The starting design is a 122-residue nanobody (VHH) that sits on a mostly helical surface of its target, a putative bacterial transcriptional regulator of the MerR family. All structures and binding outcomes described here are computed, not measured. Residues are numbered sequentially along each chain, without an antibody numbering scheme.

Target sequence: MRLSSDEYMQISDLAKALHITTRTIRLYEQMGLVEPPKRTEGGIRVYENSDIKRFKFVLKLKALGLSLQEMKELAELYTREQLPEKIMPRLIELLDSHLNNIRKRTAQLQSLEKDIAEYKQKILDYYNLSS

Starting binder: EVQLVESGGGLVQPGRSLTLSCAASGFTVSRAYMGWYRQAPGKQRELVAAIIGGYTKYADSVKGRFTISRDNAKNSIYLQMNSLRPEDTALYYCALVDFLDAFTDPNPEFYWGQGTQVTVSS

Structure prediction before any mutation:
Amino acid sequence: MRLSSDEYMQISDLAKALHITTRTIRLYEQMGLVEPPKRTEGGIRVYENSDIKRFKFVLKLKALGLSLQEMKELAELYTREQLPEKIMPRLIELLDSHLNNIRKRTAQLQSLEKDIAEYKQKILDYYNLSS
Amino acid sequence: EVQLVESGGGLVQPGRSLTLSCAASGFTVSRAYMGWYRQAPGKQRELVAAIIGGYTKYADSVKGRFTISRDNAKNSIYLQMNSLRPEDTALYYCALVDFLDAFTDPNPEFYWGQGTQVTVSS
């Protein structure tokens, strides 16, 4: 099968389209987050539109704060299934876990803010440090 | 090429039922966000019902009266509209977005049908 240059891009074009470096593309391939690229007869990496979608998916998971292990799990599920009804239950479970963790951390920070404010006021009251 | 063809619209009396159909080609509906939208004269297009994977969503104004469903074998979605009201009168559109584009793109490309008119009047 002969590949058309209009339908395929090389790694530098992919990097520009994704707004990432070529090093990041190679790293994600090495880490197994995406499948190895197809190559020309001369060994040059080539990428299709489906590769762009795969990278965008993984980059979105990273932007949402998923761990490398969670990203690998979802990337493998996407590769095998490619069906929302198979991917979405696990994705929602992971997003819910991250939301719960964020809510817990926010509550902790709010409690700390209150404690710092109260202690600061106590110091000001004791030493009458108002200007 | 993604194409969506709606059918099943018509003129009905209040309280009656109607079933809309949307046949898709060029994309597999089981891999998509699919939705029914409607636009009444002088109003903005609004979501009526959507389906993606095993999840459905409905506008508050149609909950309990309308049901969206998907038939993967026919590559189609349906909107069962019960207890129709005059305010349901609108041009109804089928919409499709690739699941991954919906997830990753803040402004994903929607594919639209040409619409089917539903008119509810006595």

In the binder's CDR2, I52 rests on target P84 and M88, and Y55 on target M88 and I92. In CDR3, F99 also meets target P84 and M88, L100 lies against target K53, F57 and Y78, F103 contacts target F57, K60, L61, L64 and L91, and T104 touches target K56. Salt bridges join binder D98 to target K53 and binder framework residue R70 to target E85. Each step is compared with the parent sequence, meaning the best design up to that point.

Adding F110->K to the binder should make binding weaker. F110, in CDR3, has no stable contact with the target, and the lysine variant cannot be placed reliably, so contacts do not explain the loss. The ring may help support the loop itself, and it is retained.

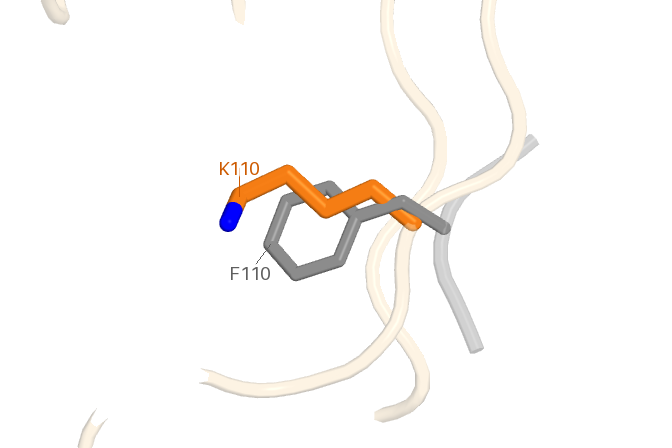
F110->K is overlaid on the parent's pose, with the old side chain gray and the new one orange; target residues, blue in close-ups, are too distant to be drawn here. Only one of the repeated predictions is pictured each time, with dashes for its possible hydrogen bonds; the text goes by what most predictions agree on, which may be fewer bonds.

Once S30->R is made, the binder is predicted to grip the target more tightly than the parent sequence does. The small CDR1 serine only grazes target L83 and P84. Arginine lies along target L83 and E85 and forms a salt bridge with the glutamate, so its reach and positive charge probably account for the gain. The change is carried forward.

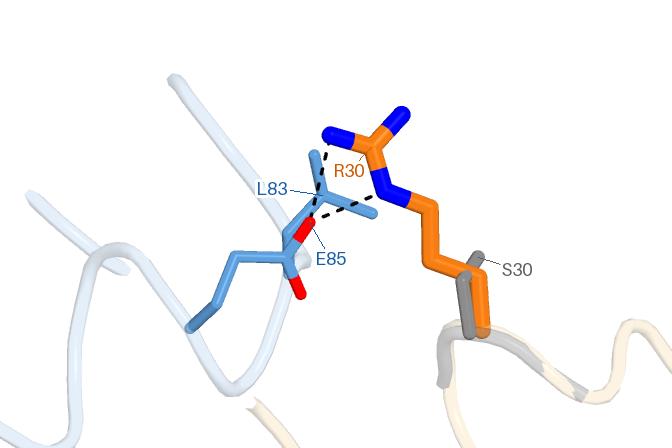
S30->R is shown with target L83 and E85.

The R31->K form of the binder is modelled to hold the target about as tightly. R31, also in CDR1, brushes target Q82, L83 and P84, whereas lysine settles against L83. Both side chains are long, flexible and positive, which may make them interchangeable here. The parent sequence keeps R31.

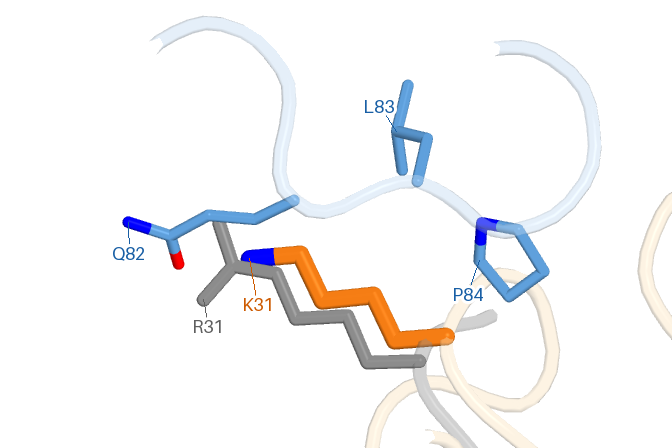
R31->K is shown with target Q82, L83 and P84.

Following Y55->F, the binder is predicted to bind about as strongly as before. The change removes only the tyrosine hydroxyl, and either ring rests on target M88 and I92. These nonpolar partners appear to need only the ring. Y55 stays in the parent sequence at this step.

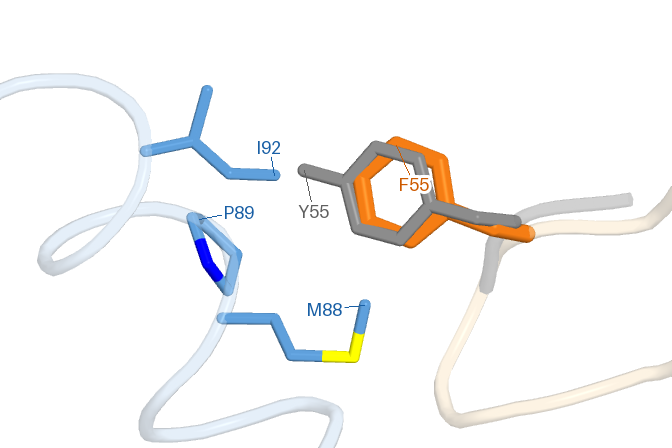
Y55->F is shown with target M88, P89 and I92.

F99->I is expected to weaken binding. Phenylalanine spans target P84 and M88, but the shorter, branched isoleucine keeps only P84. Binder F103 also shifts, gaining target M88 while losing K60 and L61, which suggests that the ring at 99 influences how the rest of CDR3 sits. The change is dropped.

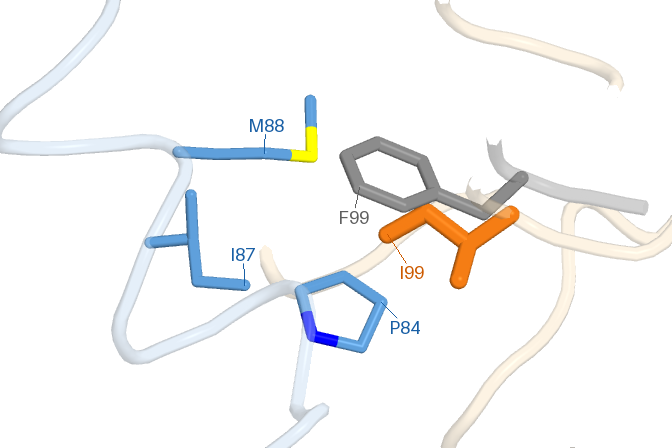
F99->I is shown with target P84, I87 and M88.

Adding F99->V to the binder should make binding much weaker. No dependable bound arrangement emerges for this variant, so its contacts are unknown. Valine is hydrophobic, but it is probably too small to replace the ring against target P84 and M88. F99 remains.

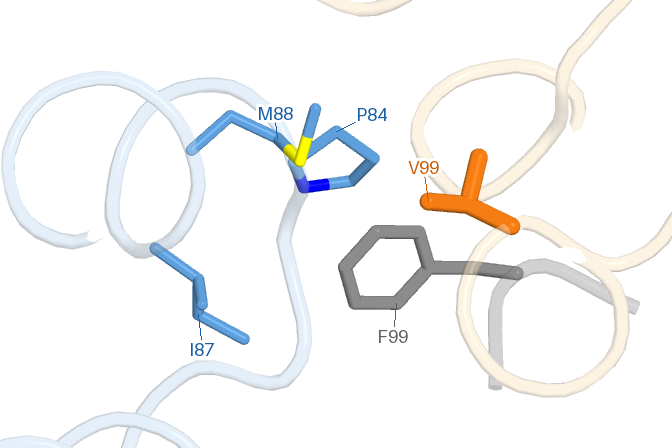
F99->V is shown with target P84, I87 and M88.

Once F99->G is made, the binder is predicted to grip more loosely than the parent sequence does. Glycine removes the side chain that meets target P84 and M88 and may make the loop more flexible. Its placement is again uncertain, and nothing in the contacts explains why it costs less than valine. The parent sequence is unchanged.

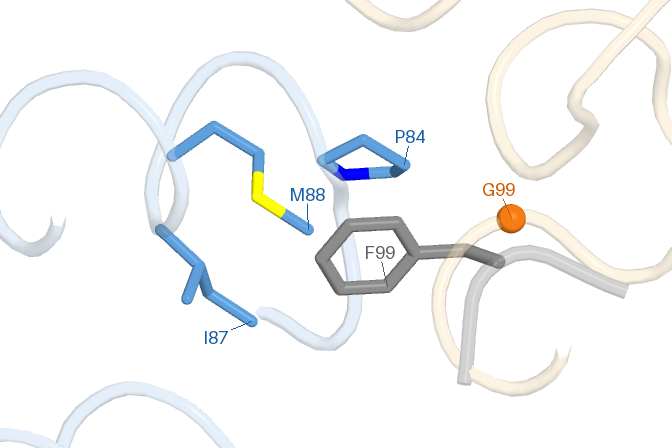
F99->G is shown with target P84, I87 and M88.

The R31->H form is computed to hold the target less tightly. Histidine trades arginine's light contact with target Q82, L83 and P84 for packing against L83, just as lysine does, so the contacts do not separate the two outcomes. The difference may be that histidine is shorter, stiffer and mostly uncharged. R31 is kept.

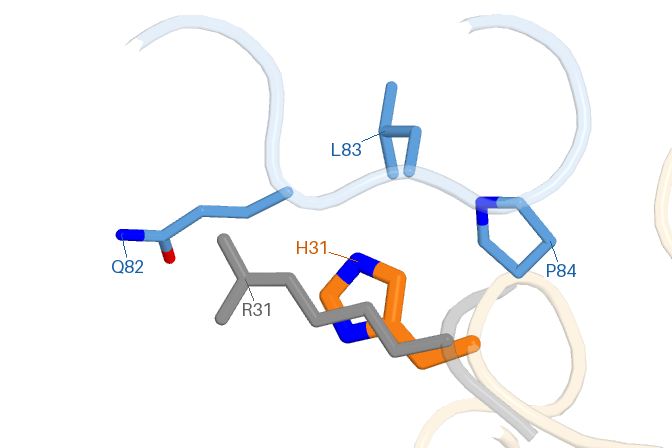
R31->H is shown with target Q82, L83 and P84.

Following D98->Y, the binder is predicted to bind far more weakly. Aspartate pairs with target K53, and a bulky, neutral tyrosine cannot form that salt bridge. The variant has no well-defined position on the target, so lost charge pairing and crowding are both plausible causes. D98 stays.

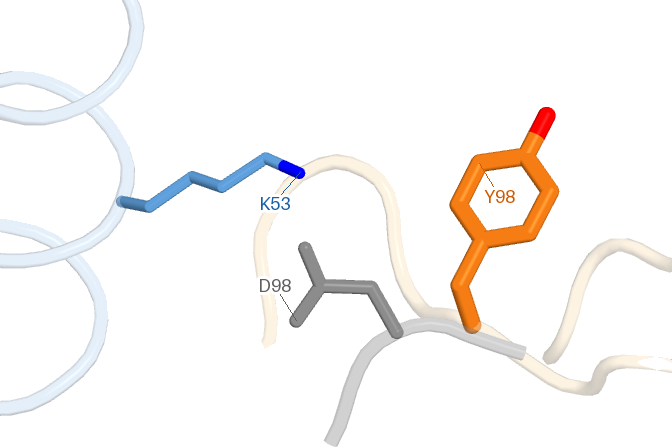
D98->Y is overlaid on the parent's pose beside target K53.

L100->W is expected to leave binding about as it is. In the parent sequence, leucine contacts target F57 and Y78; tryptophan keeps both and extends to target Q82 and I87. The site seems to have room for the larger side chain, but the wider contact brings no clear predicted benefit, and L100 is retained.

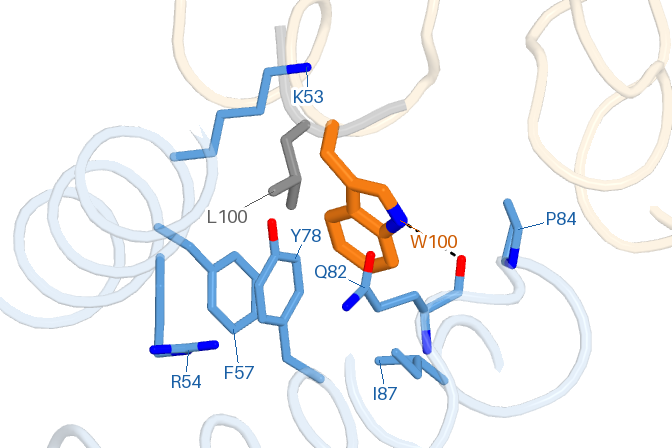
L100->W is shown with target K53, R54, F57, Y78, Q82, P84 and I87.

Adding R30->H + Y55->F to the binder should make binding weaker. H30 still meets target L83 but loses arginine's packing and salt bridge with target E85, which now pairs with binder R70, as in the starting design. F55 keeps tyrosine's contacts with target M88 and I92. Since Y55->F alone is about neutral in this same parent sequence, the loss of R30 is the likelier cause. The pair is not adopted.

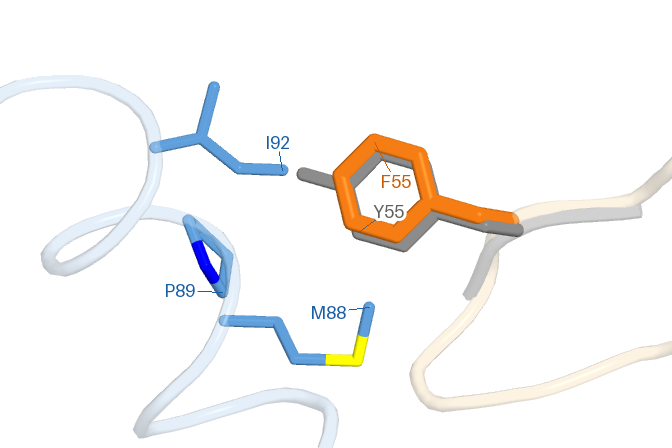
The Y55->F part of the pair is shown with target M88, P89 and I92.

Once F103->L + E109->D is made, the binder is predicted to grip far more tightly than the parent sequence does. F103 lies against target F57, K60, L61, L64 and L91, whereas L103 only skims F57 and L91. Neither acidic residue at binder position 109 makes a lasting target contact at this step. Elsewhere, binder F99 gains target Y78 and I87, and binder D101 comes against target K53. CDR3 therefore appears to reseat, giving up contact at one position for a better fit at others. Neither change is tested alone, so the gain belongs to the pair, and both enter the parent sequence alongside R30.

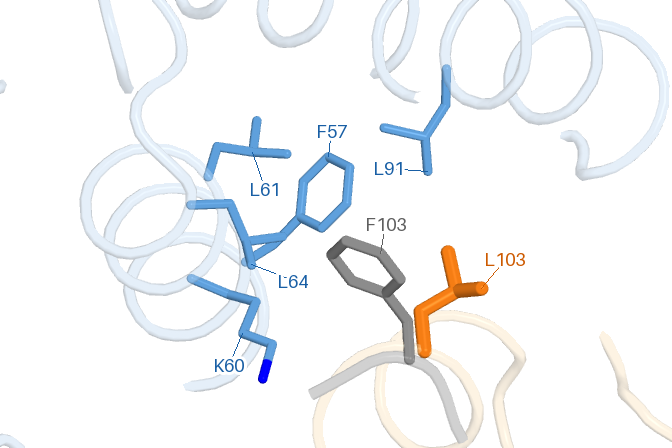
The F103->L part of the pair is shown with target F57, K60, L61, L64 and L91.

The Y55->F form of this new parent sequence is modelled to hold the target more tightly. The ring contacts target M88 and I92 both before and after, so its partners do not explain why a previously neutral change now helps. Possibly the altered CDR3 shifts the fit enough to favor a ring without a polar hydroxyl. F55 is carried forward.

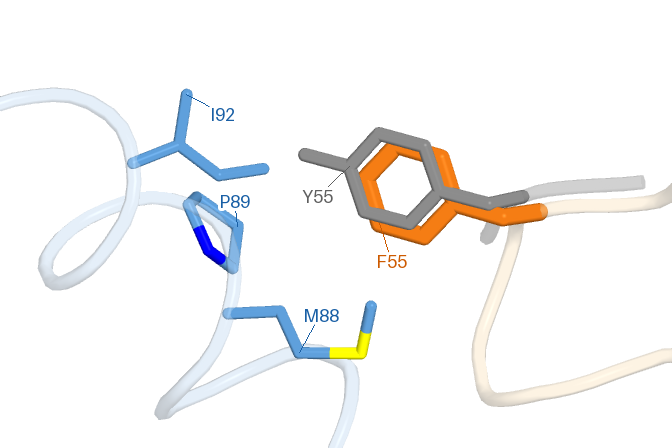
Y55->F is shown with target M88, P89 and I92.

Following F99->N, the binder is predicted to bind much more weakly. F99 now nestles among target Y78, Q82, L83, P84 and I87. A small polar amide is probably a poor substitute on this largely nonpolar patch, although the variant's placement is too uncertain to show its contacts. The change is discarded.

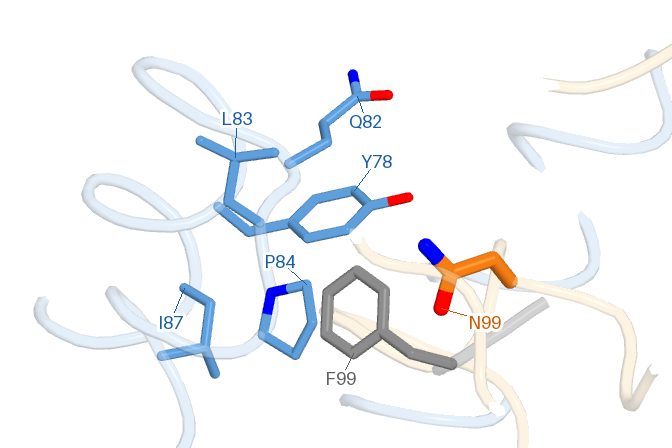
F99->N is overlaid on the parent's pose with target Y78, Q82, L83, P84 and I87.

F99->L is expected to weaken binding. Leucine keeps target Y78 and P84 but loses Q82, L83 and I87. Nearby, binder L100 gains target R54 and binder L103 gains target F57, while binder T104 leaves target K56. The new contacts apparently do not make up for the broad aromatic face, and F99 is kept.

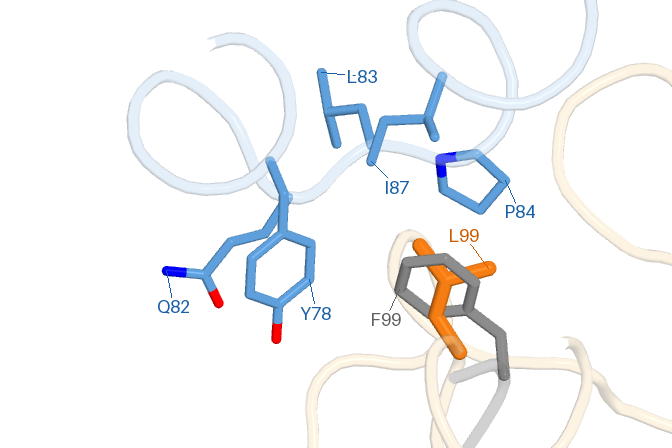
F99->L is shown with target Y78, Q82, L83, P84 and I87.

The best design overall carries S30->R + Y55->F + F103->L + E109->D. It is predicted to bind far more strongly than the starting design, and its interface is modelled with confidence.

Final binder: EVQLVESGGGLVQPGRSLTLSCAASGFTVRRAYMGWYRQAPGKQRELVAAIIGGFTKYADSVKGRFTISRDNAKNSIYLQMNSLRPEDTALYYCALVDFLDALTDPNPDFYWGQGTQVTVSS

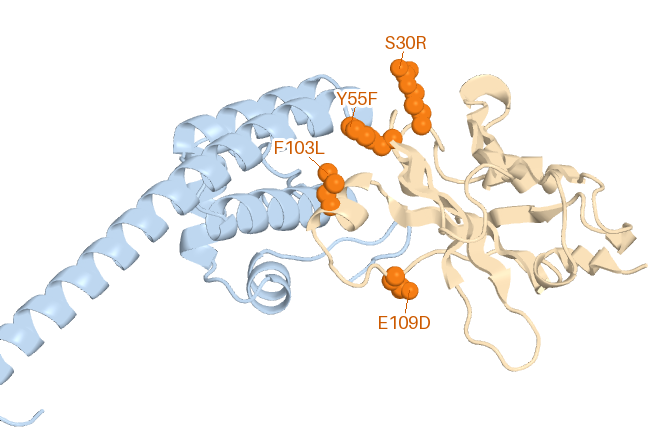
The final complex is shown with the target pale blue, the binder pale orange and the side chains that differ from the start as orange spheres.

Against this target, the predictions favor a hydrophobic center built around phenylalanine at binder position 99, facing target Y78 and the stretch from Q82 to I87. Isoleucine, leucine, valine, glycine and asparagine all fare worse there. In the final model, binder I52, F55 and L103 gather around target M88, while binder L100 and T104 cover target F57. Position 100 accepts leucine or tryptophan, and position 55 prefers phenylalanine to tyrosine only once L103 and D109 are present.

Around that center, the predictions favor complementary charges: arginine at binder position 30 for target E85, and aspartate at 98 for target K53, which also pairs with binder D101 in the final model. Arginine or lysine suits binder position 31. L103 and D109 are favored together, and in the final model D109 forms a salt bridge and a backbone hydrogen bond with target R2, which binder Y111 also contacts and hydrogen-bonds. The changes to avoid, on these predictions, are a smaller or polar residue at binder position 99, tyrosine in place of D98, histidine at 31 and probably at 30, and lysine in place of F110.